# Minibinder variants against a Microbulbifer antibiotic biosynthesis monooxygenase

Target, an antibiotic biosynthesis monooxygenase from Microbulbifer (possibly one domain of it): MVHLFLRGNVKDFNAWYKVFTEFMPKLKQMGATTTSVYREINNHRDVTVIHEFASKEDAIKYVNNPEVQEVRNQAGVLAPPQVWYTEIQ

Starting minibinder, 84 residues: MKELRFIIKDKNGKEILEAIIFKDGETPDELARRLLAIYLGYLFRKGEPISDERRAEILEHFKKVIKEVDLDKSEKQEITVQLQ

Predicted complex (target, then binder):
Amino acid sequence: MVHLFLRGNVKDFNAWYKVFTEFMPKLKQMGATTTSVYREINNHRDVTVIHEFASKEDAIKYVNNPEVQEVRNQAGVLAPPQVWYTEIQ
Amino acid sequence: MKELRFIIKDKNGKEILEAIIFKDGETPDELARRLLAIYLGYLFRKGEPISDERRAEILEHFKKVIKEVDLDKSEKQEITVQLQ
């Protein structure tokens, strides 16, 4: 099991959160079995999304999905996110 | 699906991280592992590695805190976790 982290800056957290939560059912169809969000206490525009995937390959396919890029733009994500992967037993 | 908002505080009581977990049938132990994954990702980004022993201590602490919460009480809950 792999954790995918996507960290970025959003124009407005509440607007981002609305678009993001509306898209969440599609994320499950793409293989994101769980979804979590964290944000910096002193900067609510600095947001990280965390997903679990069955494999790294599935997570990479999700990251490169053009529909996901379009949703990020619609939600007000200001630049391409920082991406990293972890495996925790 | 329930929205669980975790506020993580350092050992001095300073809030350092806000984590929102969208719960979908997980046990308290599974939620603790998800919260740990979030915290380790936060530490990785900051360049602050911790030992395997410290990781296990934090996981057990998260499990204890989460087990004391009635996770079905409401659709949205806030849970504070102070690191030791």

The site lay along the edge and face of the target's β-sheet. The binder's second strand paired with the edge through backbone hydrogen bonds to target T35, V37 and R39. On one side of this pairing, a target helix presented Y17, T21, M24 and K28. On the other, the binder's first helix lay across the sheet, over target H3, R7, S36, Y38, I50 and W84.

Every structure and effect described here was computed, with no experimental confirmation. Each variant was made from, and compared with, the parent sequence, meaning the best design up to that point. All mutations were in the binder, and target residues are marked as such.

## 1. F22V

In predicted binding, the F22V variant fell far short of the parent sequence. F22, on the binder's second strand, had rested against target Y17, T21, M24 and T35 while its backbone paired with that threonine. With valine, the binder could not be placed reliably. A short, branched side chain probably could not span the gap to the target helix as the phenyl ring had.

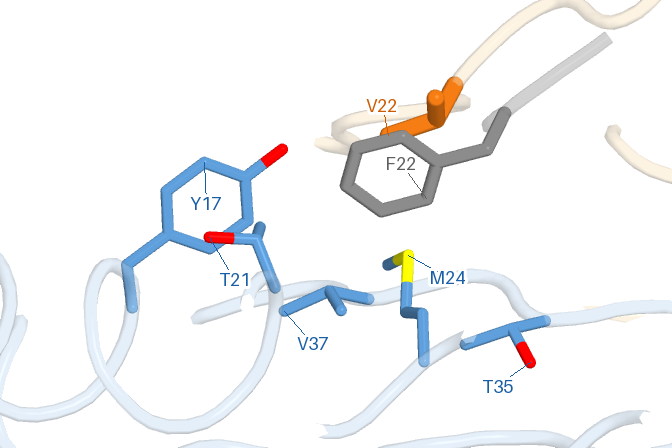
F22V beside target Y17, T21, M24 and T35, with the old side chain in gray, the new one in orange and target residues in blue. Only one of the repeated predictions is pictured each time, with dashes for its possible hydrogen bonds; the text counts only contacts that most of the models share.

## 2. I38W

Computationally, the binder carrying I38W bound far less favorably than the parent sequence. I38 had pointed from the first helix onto target S36, Y38 and I50, and the variant had no dependable docked position. An indole was probably too bulky for the space between helix and sheet.

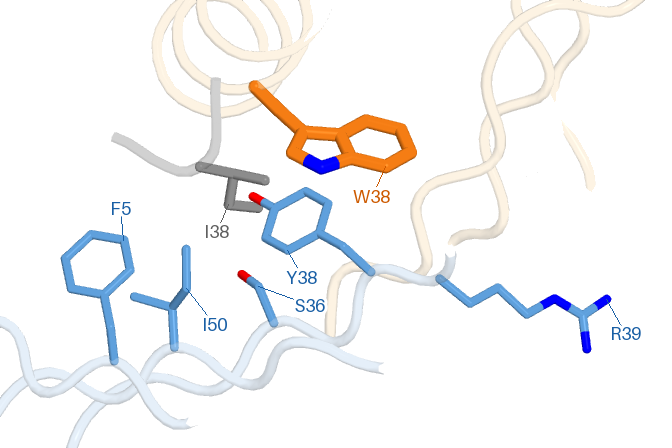
I38W among target F5, S36, Y38 and I50.

## 3. L17E/R34V/A37M

For L17E/R34V/A37M, the predicted change in binding was a large decrease. In the parent sequence, L17 on the second strand lay against target Y38. On the first helix, A37 met target H3, while R34 leaned on target T34 and hydrogen-bonded to target S36 and the backbone of target T35.

The variant gave no trustworthy complex. A charge at a hydrophobic contact, lost hydrogen bonds and crowding by methionine were all plausible causes, but they could not be separated.

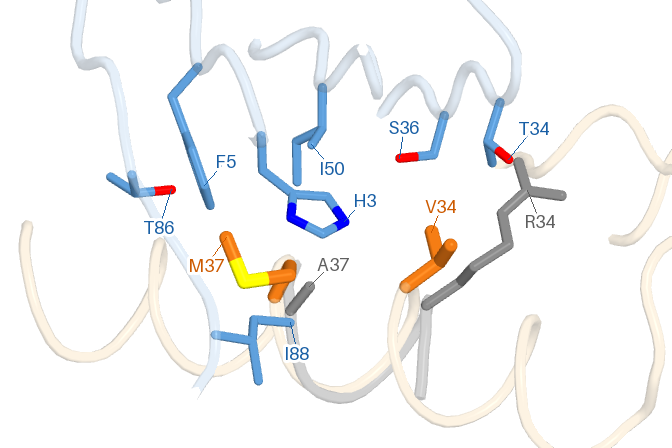
A37M and R34V near target H3, F5, T34 and S36.

## 4. R45N

R45N seemed to enhance predicted affinity greatly. R45, on the first helix, had formed a salt bridge with target E40, but it had also pressed its positive charge against target R7. Asparagine gave up the salt bridge, hydrogen-bonded to target R7 and settled against target W84. Elsewhere, binder E18 lost its packing against target R39.

Replacing a repulsion with a neutral hydrogen-bonding partner apparently outweighed those losses. This variant became the parent sequence.

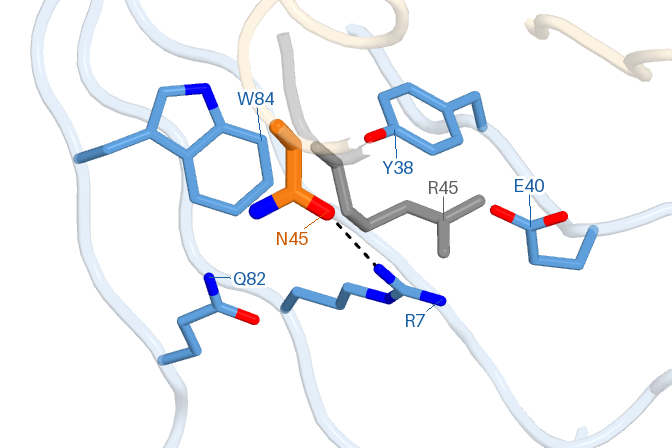
R45N with target R7, E40, Q82 and W84.

## 5. F22Q

The F22Q variant heavily underperformed the parent sequence in modelled binding. Glutamine still reached target M24 and made a hydrogen bond to target Y17, but the ring's broader packing was gone, as was the backbone pairing with target T35. Binder M1 also came away from target M24.

Added contacts from binder E18 to target R39 and from binder N45 to target R7 did not compensate. This largely nonpolar patch seemed poorly served by a flexible amide, even one that found a partner.

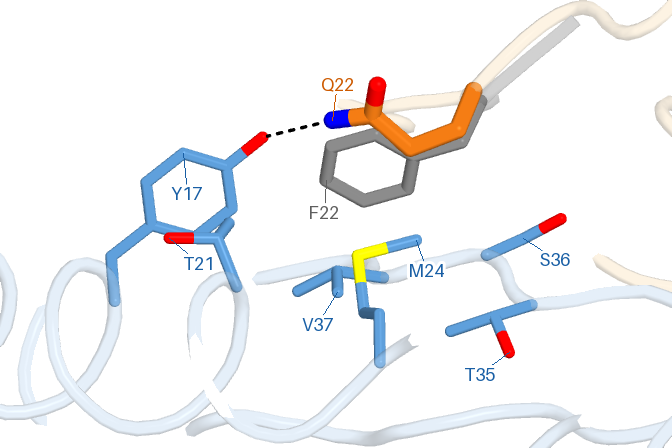
F22Q facing target Y17, T21, M24 and T35.

## 6. A19E

The binder carrying A19E was computed to bind much less favorably than the parent sequence. A19, in the middle of the pairing strand, had only grazed target V37 and Y38, and the variant's placement was too uncertain to interpret. Glutamate may have forced a charge into a sheltered spot, where shedding its water would be costly.

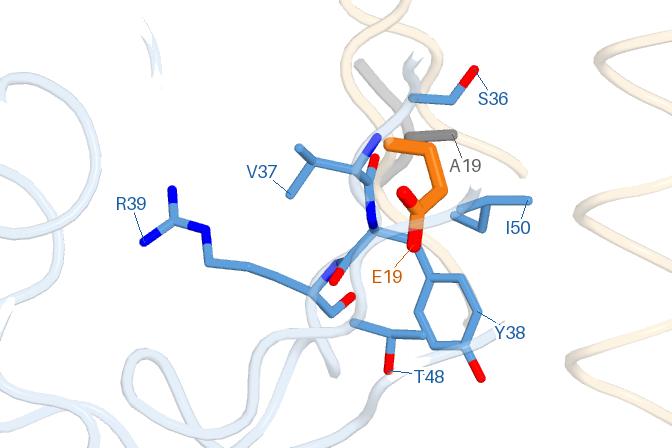
A19E laid onto the parent sequence's pose, near target S36, V37, Y38 and I50.

## 7. R34D

R34D brought a large decrease in predicted binding. No well-defined complex emerged, but aspartate was probably too short to cover target T34, and it could not replace arginine as a hydrogen-bond donor to target S36 and the backbone of target T35. Its charge may also have been unwelcome near target E52. This isolated position 34 as sensitive, without showing that it caused the loss in variant 3.

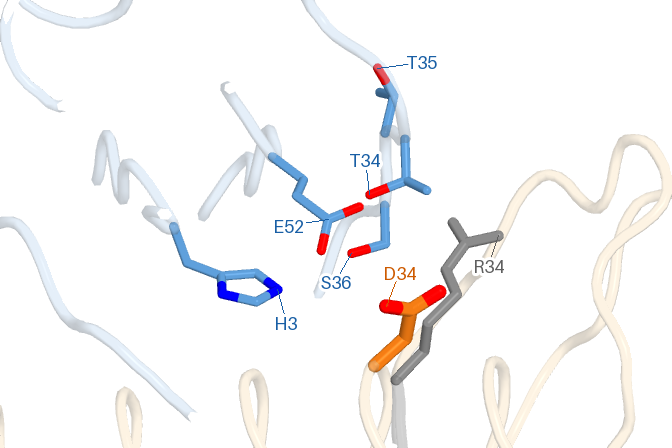
R34D with target T34, T35, S36 and E52.

## 8. I16V/D24E/H61N

I16V/D24E/H61N appeared to improve computed affinity. On the second strand, V16 brushed target I41 just as isoleucine had. In the loop after that strand, E24 kept the salt bridge that aspartate had made with target K28. Position 61, on the second helix, had no consistent target contact before or after.

The contacts did not explain the gain, and no single mutation could be credited. All three were carried into the parent sequence alongside R45N.

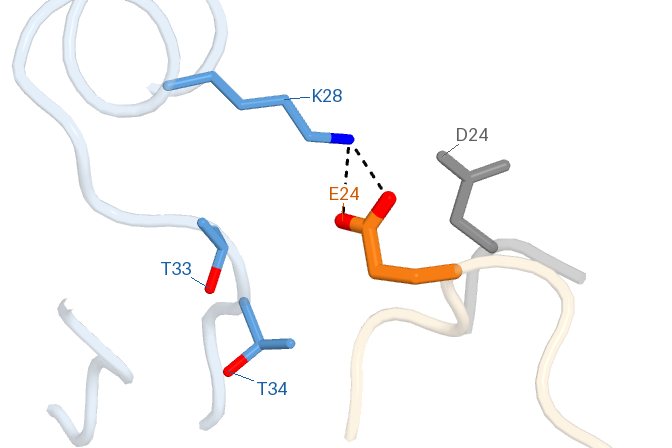
D24E near target K28, T33 and T34.

## 9. E15Y

The E15Y variant's predicted binding roughly paralleled that of the parent sequence. Either side chain at this loop position lay against target I41, and binder M1 picked up a contact with target T21. The ring presumably buried too little at this peripheral spot to matter, and E15 was retained.

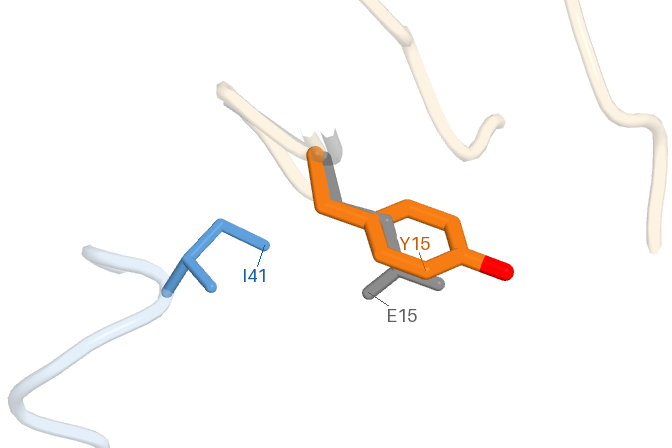
E15Y beside target I41.

## 10. A19I

In the calculations, the binder carrying A19I bound more favorably than the parent sequence. Like alanine, isoleucine made only glancing contact with target V37 and Y38. The differences lay elsewhere: binder N45 gained a hydrogen bond to target Q82, and binder I38 lost contact with target Y38.

Because β-branched residues favor strands, isoleucine may have steadied the pairing strand or subtly reseated the helix. Together with A19E, this suggested a position with room for a larger nonpolar group but little tolerance for a carboxylate. A19I joined the parent sequence.

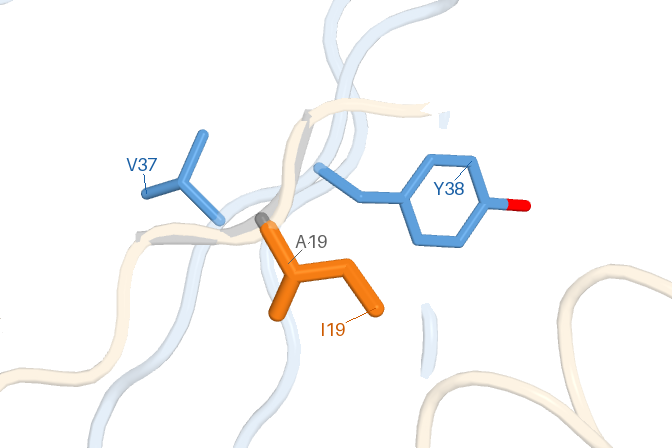
A19I next to target V37 and Y38.

## 11. L40R

L40R produced essentially no change in predicted binding. L40, on the first helix, had met target I88 in the starting design but had no persistent contact in the current parent sequence. Arginine reached target I88 and hydrogen-bonded to the backbone of target Q89. Such contacts at the end of the chain may have been too exposed to add much, and the mutation was not kept.

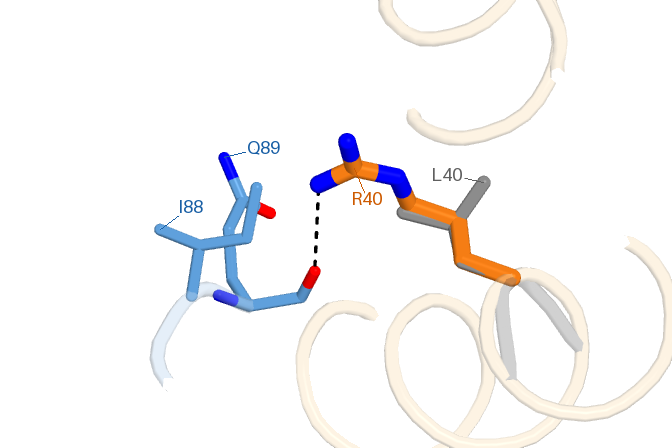
L40R with target I88 and Q89.

## 12. I20Y/A37G/I38Q

I20Y/A37G/I38Q seemed to diminish modelled affinity severely. Binder I20 had paired its backbone with target V37, A37 had touched target H3, and I38 had covered target S36 and I50. The variant could not be docked with confidence. Tyrosine might have crowded the strand pairing, glycine loosened the helix, or glutamine buried an unsatisfied amide, but their shares remained unknown.

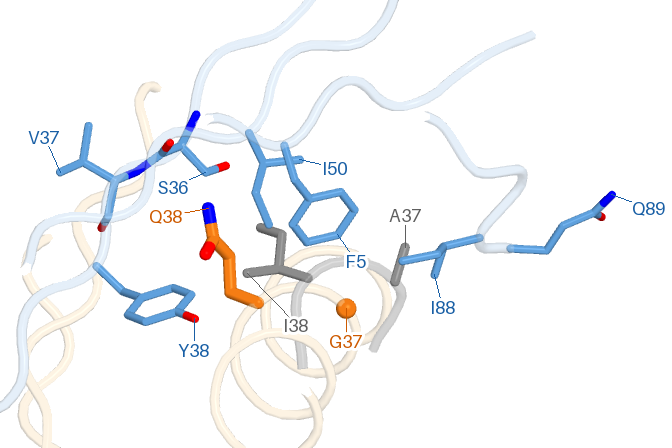
I38Q and A37G near target F5, S36, Y38 and I50.

## 13. F22A/L36Y/G41K

The F22A/L36Y/G41K variant's predicted binding lagged far behind that of the parent sequence. No reliable arrangement of the two chains was found. Removing the F22 ring fitted the earlier losses at that position, but it was not the only suspect. G41, on the first helix, had made a backbone hydrogen bond to target W84, a close approach that lysine could obstruct. L36, on the same helix, had made no regular contact with the target.

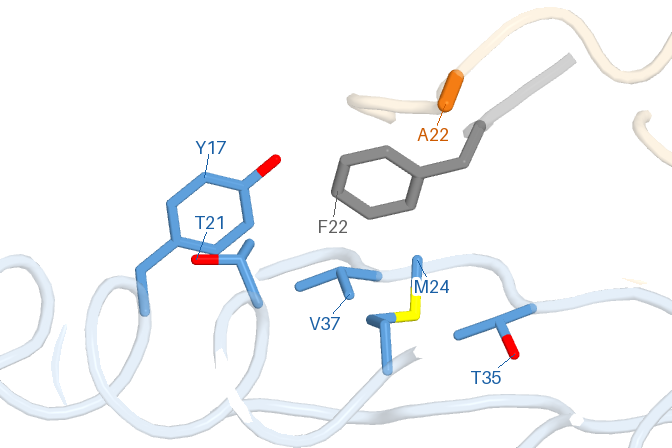
F22A opposite target Y17, T21, M24 and T35.

## 14. I38A

Computationally, the I38A binder bound comparably to the parent sequence. Alanine gave up the packing against target S36 and I50, and only skimmed target Y38 and I50. Binder E15, A37 and G41 also lost their respective contacts with target I41, H3 and W84. In exchange, binder V16 paired its backbone with target I41, binder L17 met target R39, and the backbone of binder G41 hydrogen-bonded to target Y38.

The interface apparently could resettle around a smaller residue here, as it had not around tryptophan. I38 stayed in the parent sequence.

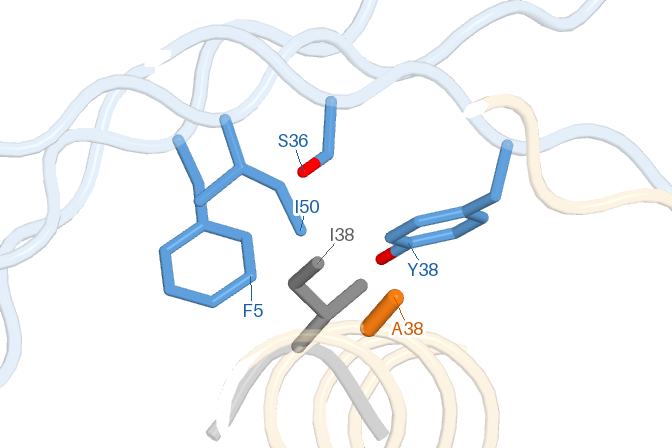
I38A among target F5, S36, Y38 and I50.

## 15. R55K

For R55K, the computed change in binding was negligible. Neither residue at this second-helix position engaged the target consistently, and the swap preserved the charge, so there was probably little to gain or lose. R55 was retained.

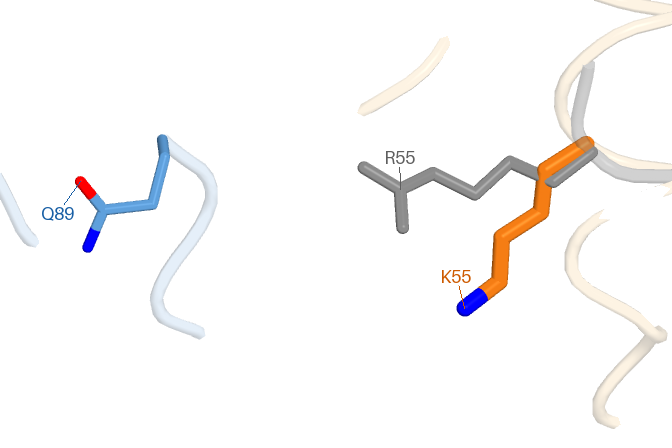
R55K shown with target Q89.

## 16. F22L

F22L appeared to weaken predicted affinity. Leucine held on to target M24 but lost target Y17, T21 and T35, including the backbone pairing. The drop was clear, though less severe than valine or glutamine had caused in their own parent sequences. A sizeable hydrophobic side chain seemed to do part of the job, while covering the whole patch took the flat ring.

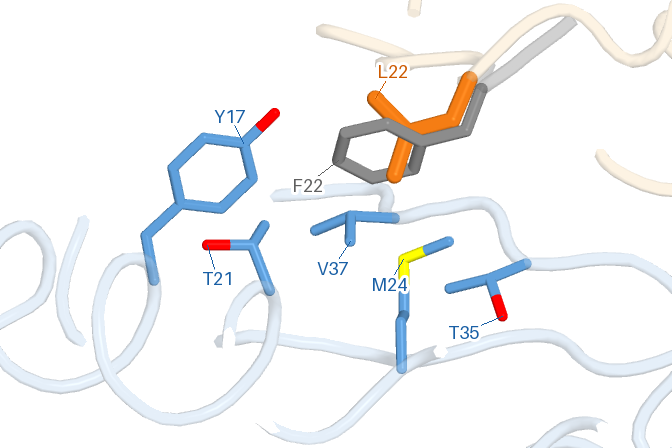
F22L beside target Y17, T21, M24 and T35.

## 17. I19Q/F22Y/R55K

The I19Q/F22Y/R55K variant greatly underperformed the parent sequence in predicted binding. Its position on the target was left unresolved. R55K had been neutral alone, which pointed toward the strand mutations. Glutamine put a polar group near target V37 and Y38, where glutamate had fared badly, and tyrosine added a hydroxyl to a ring already close against the target helix. Either or both could have been responsible.

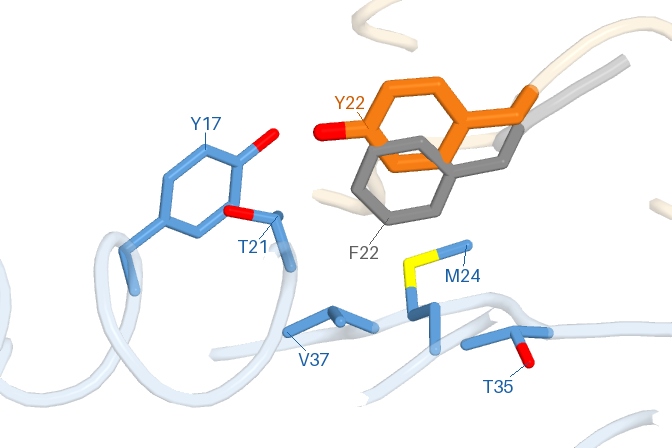
F22Y laid onto the parent sequence's pose, with target Y17, T21, M24 and T35.

## The resulting design and the target's preferences

The best design was variant 10, which carried I16V/A19I/D24E/R45N/H61N relative to the start. It had a confidently modelled interface and was predicted to bind far better than the starting minibinder.

Its sequence: MKELRFIIKDKNGKEVLEIIIFKEGETPDELARRLLAIYLGYLFNKGEPISDERRAEILENFKKVIKEVDLDKSEKQEITVQLQ

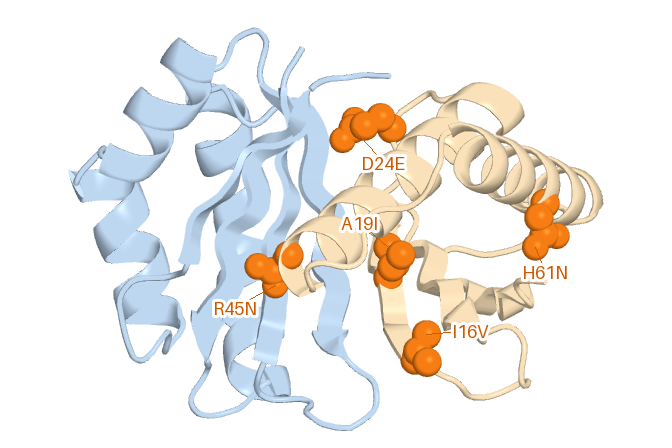
The whole final complex, with the target in pale blue, the binder in pale orange and the side chains that differ from the start as orange spheres.

The predictions favored a binder strand paired with target R39, V37 and T35 through the backbones of E18, I20 and F22. The clearest side-chain preference was phenylalanine at binder position 22, spread against target Y17, T21 and M24, where every single substitution tried did worse. Isoleucine was preferred at binder position 19. The best design also had salt bridges from E18 to target R39 and from E24 to target K28, though their individual worth was not tested.

On the first helix, the predictions favored arginine at position 34, reaching target T34, T35 and S36, and a neutral hydrogen-bonding asparagine at position 45, beside target R7, Q82 and W84. Binder position 38 accepted isoleucine or alanine. Small residues at 37 and 41 were changed only in combinations, and the aromatic Y42 and F44 were never varied, so their importance was less certain. The changes tried at binder positions 15, 40 and 55 offered little.

The features to avoid in the binder, by these predictions, were a positive charge at 45 facing target R7, an acidic residue at 19 or 34, the bulk of tryptophan at 38, and a smaller or polar replacement for the ring at 22.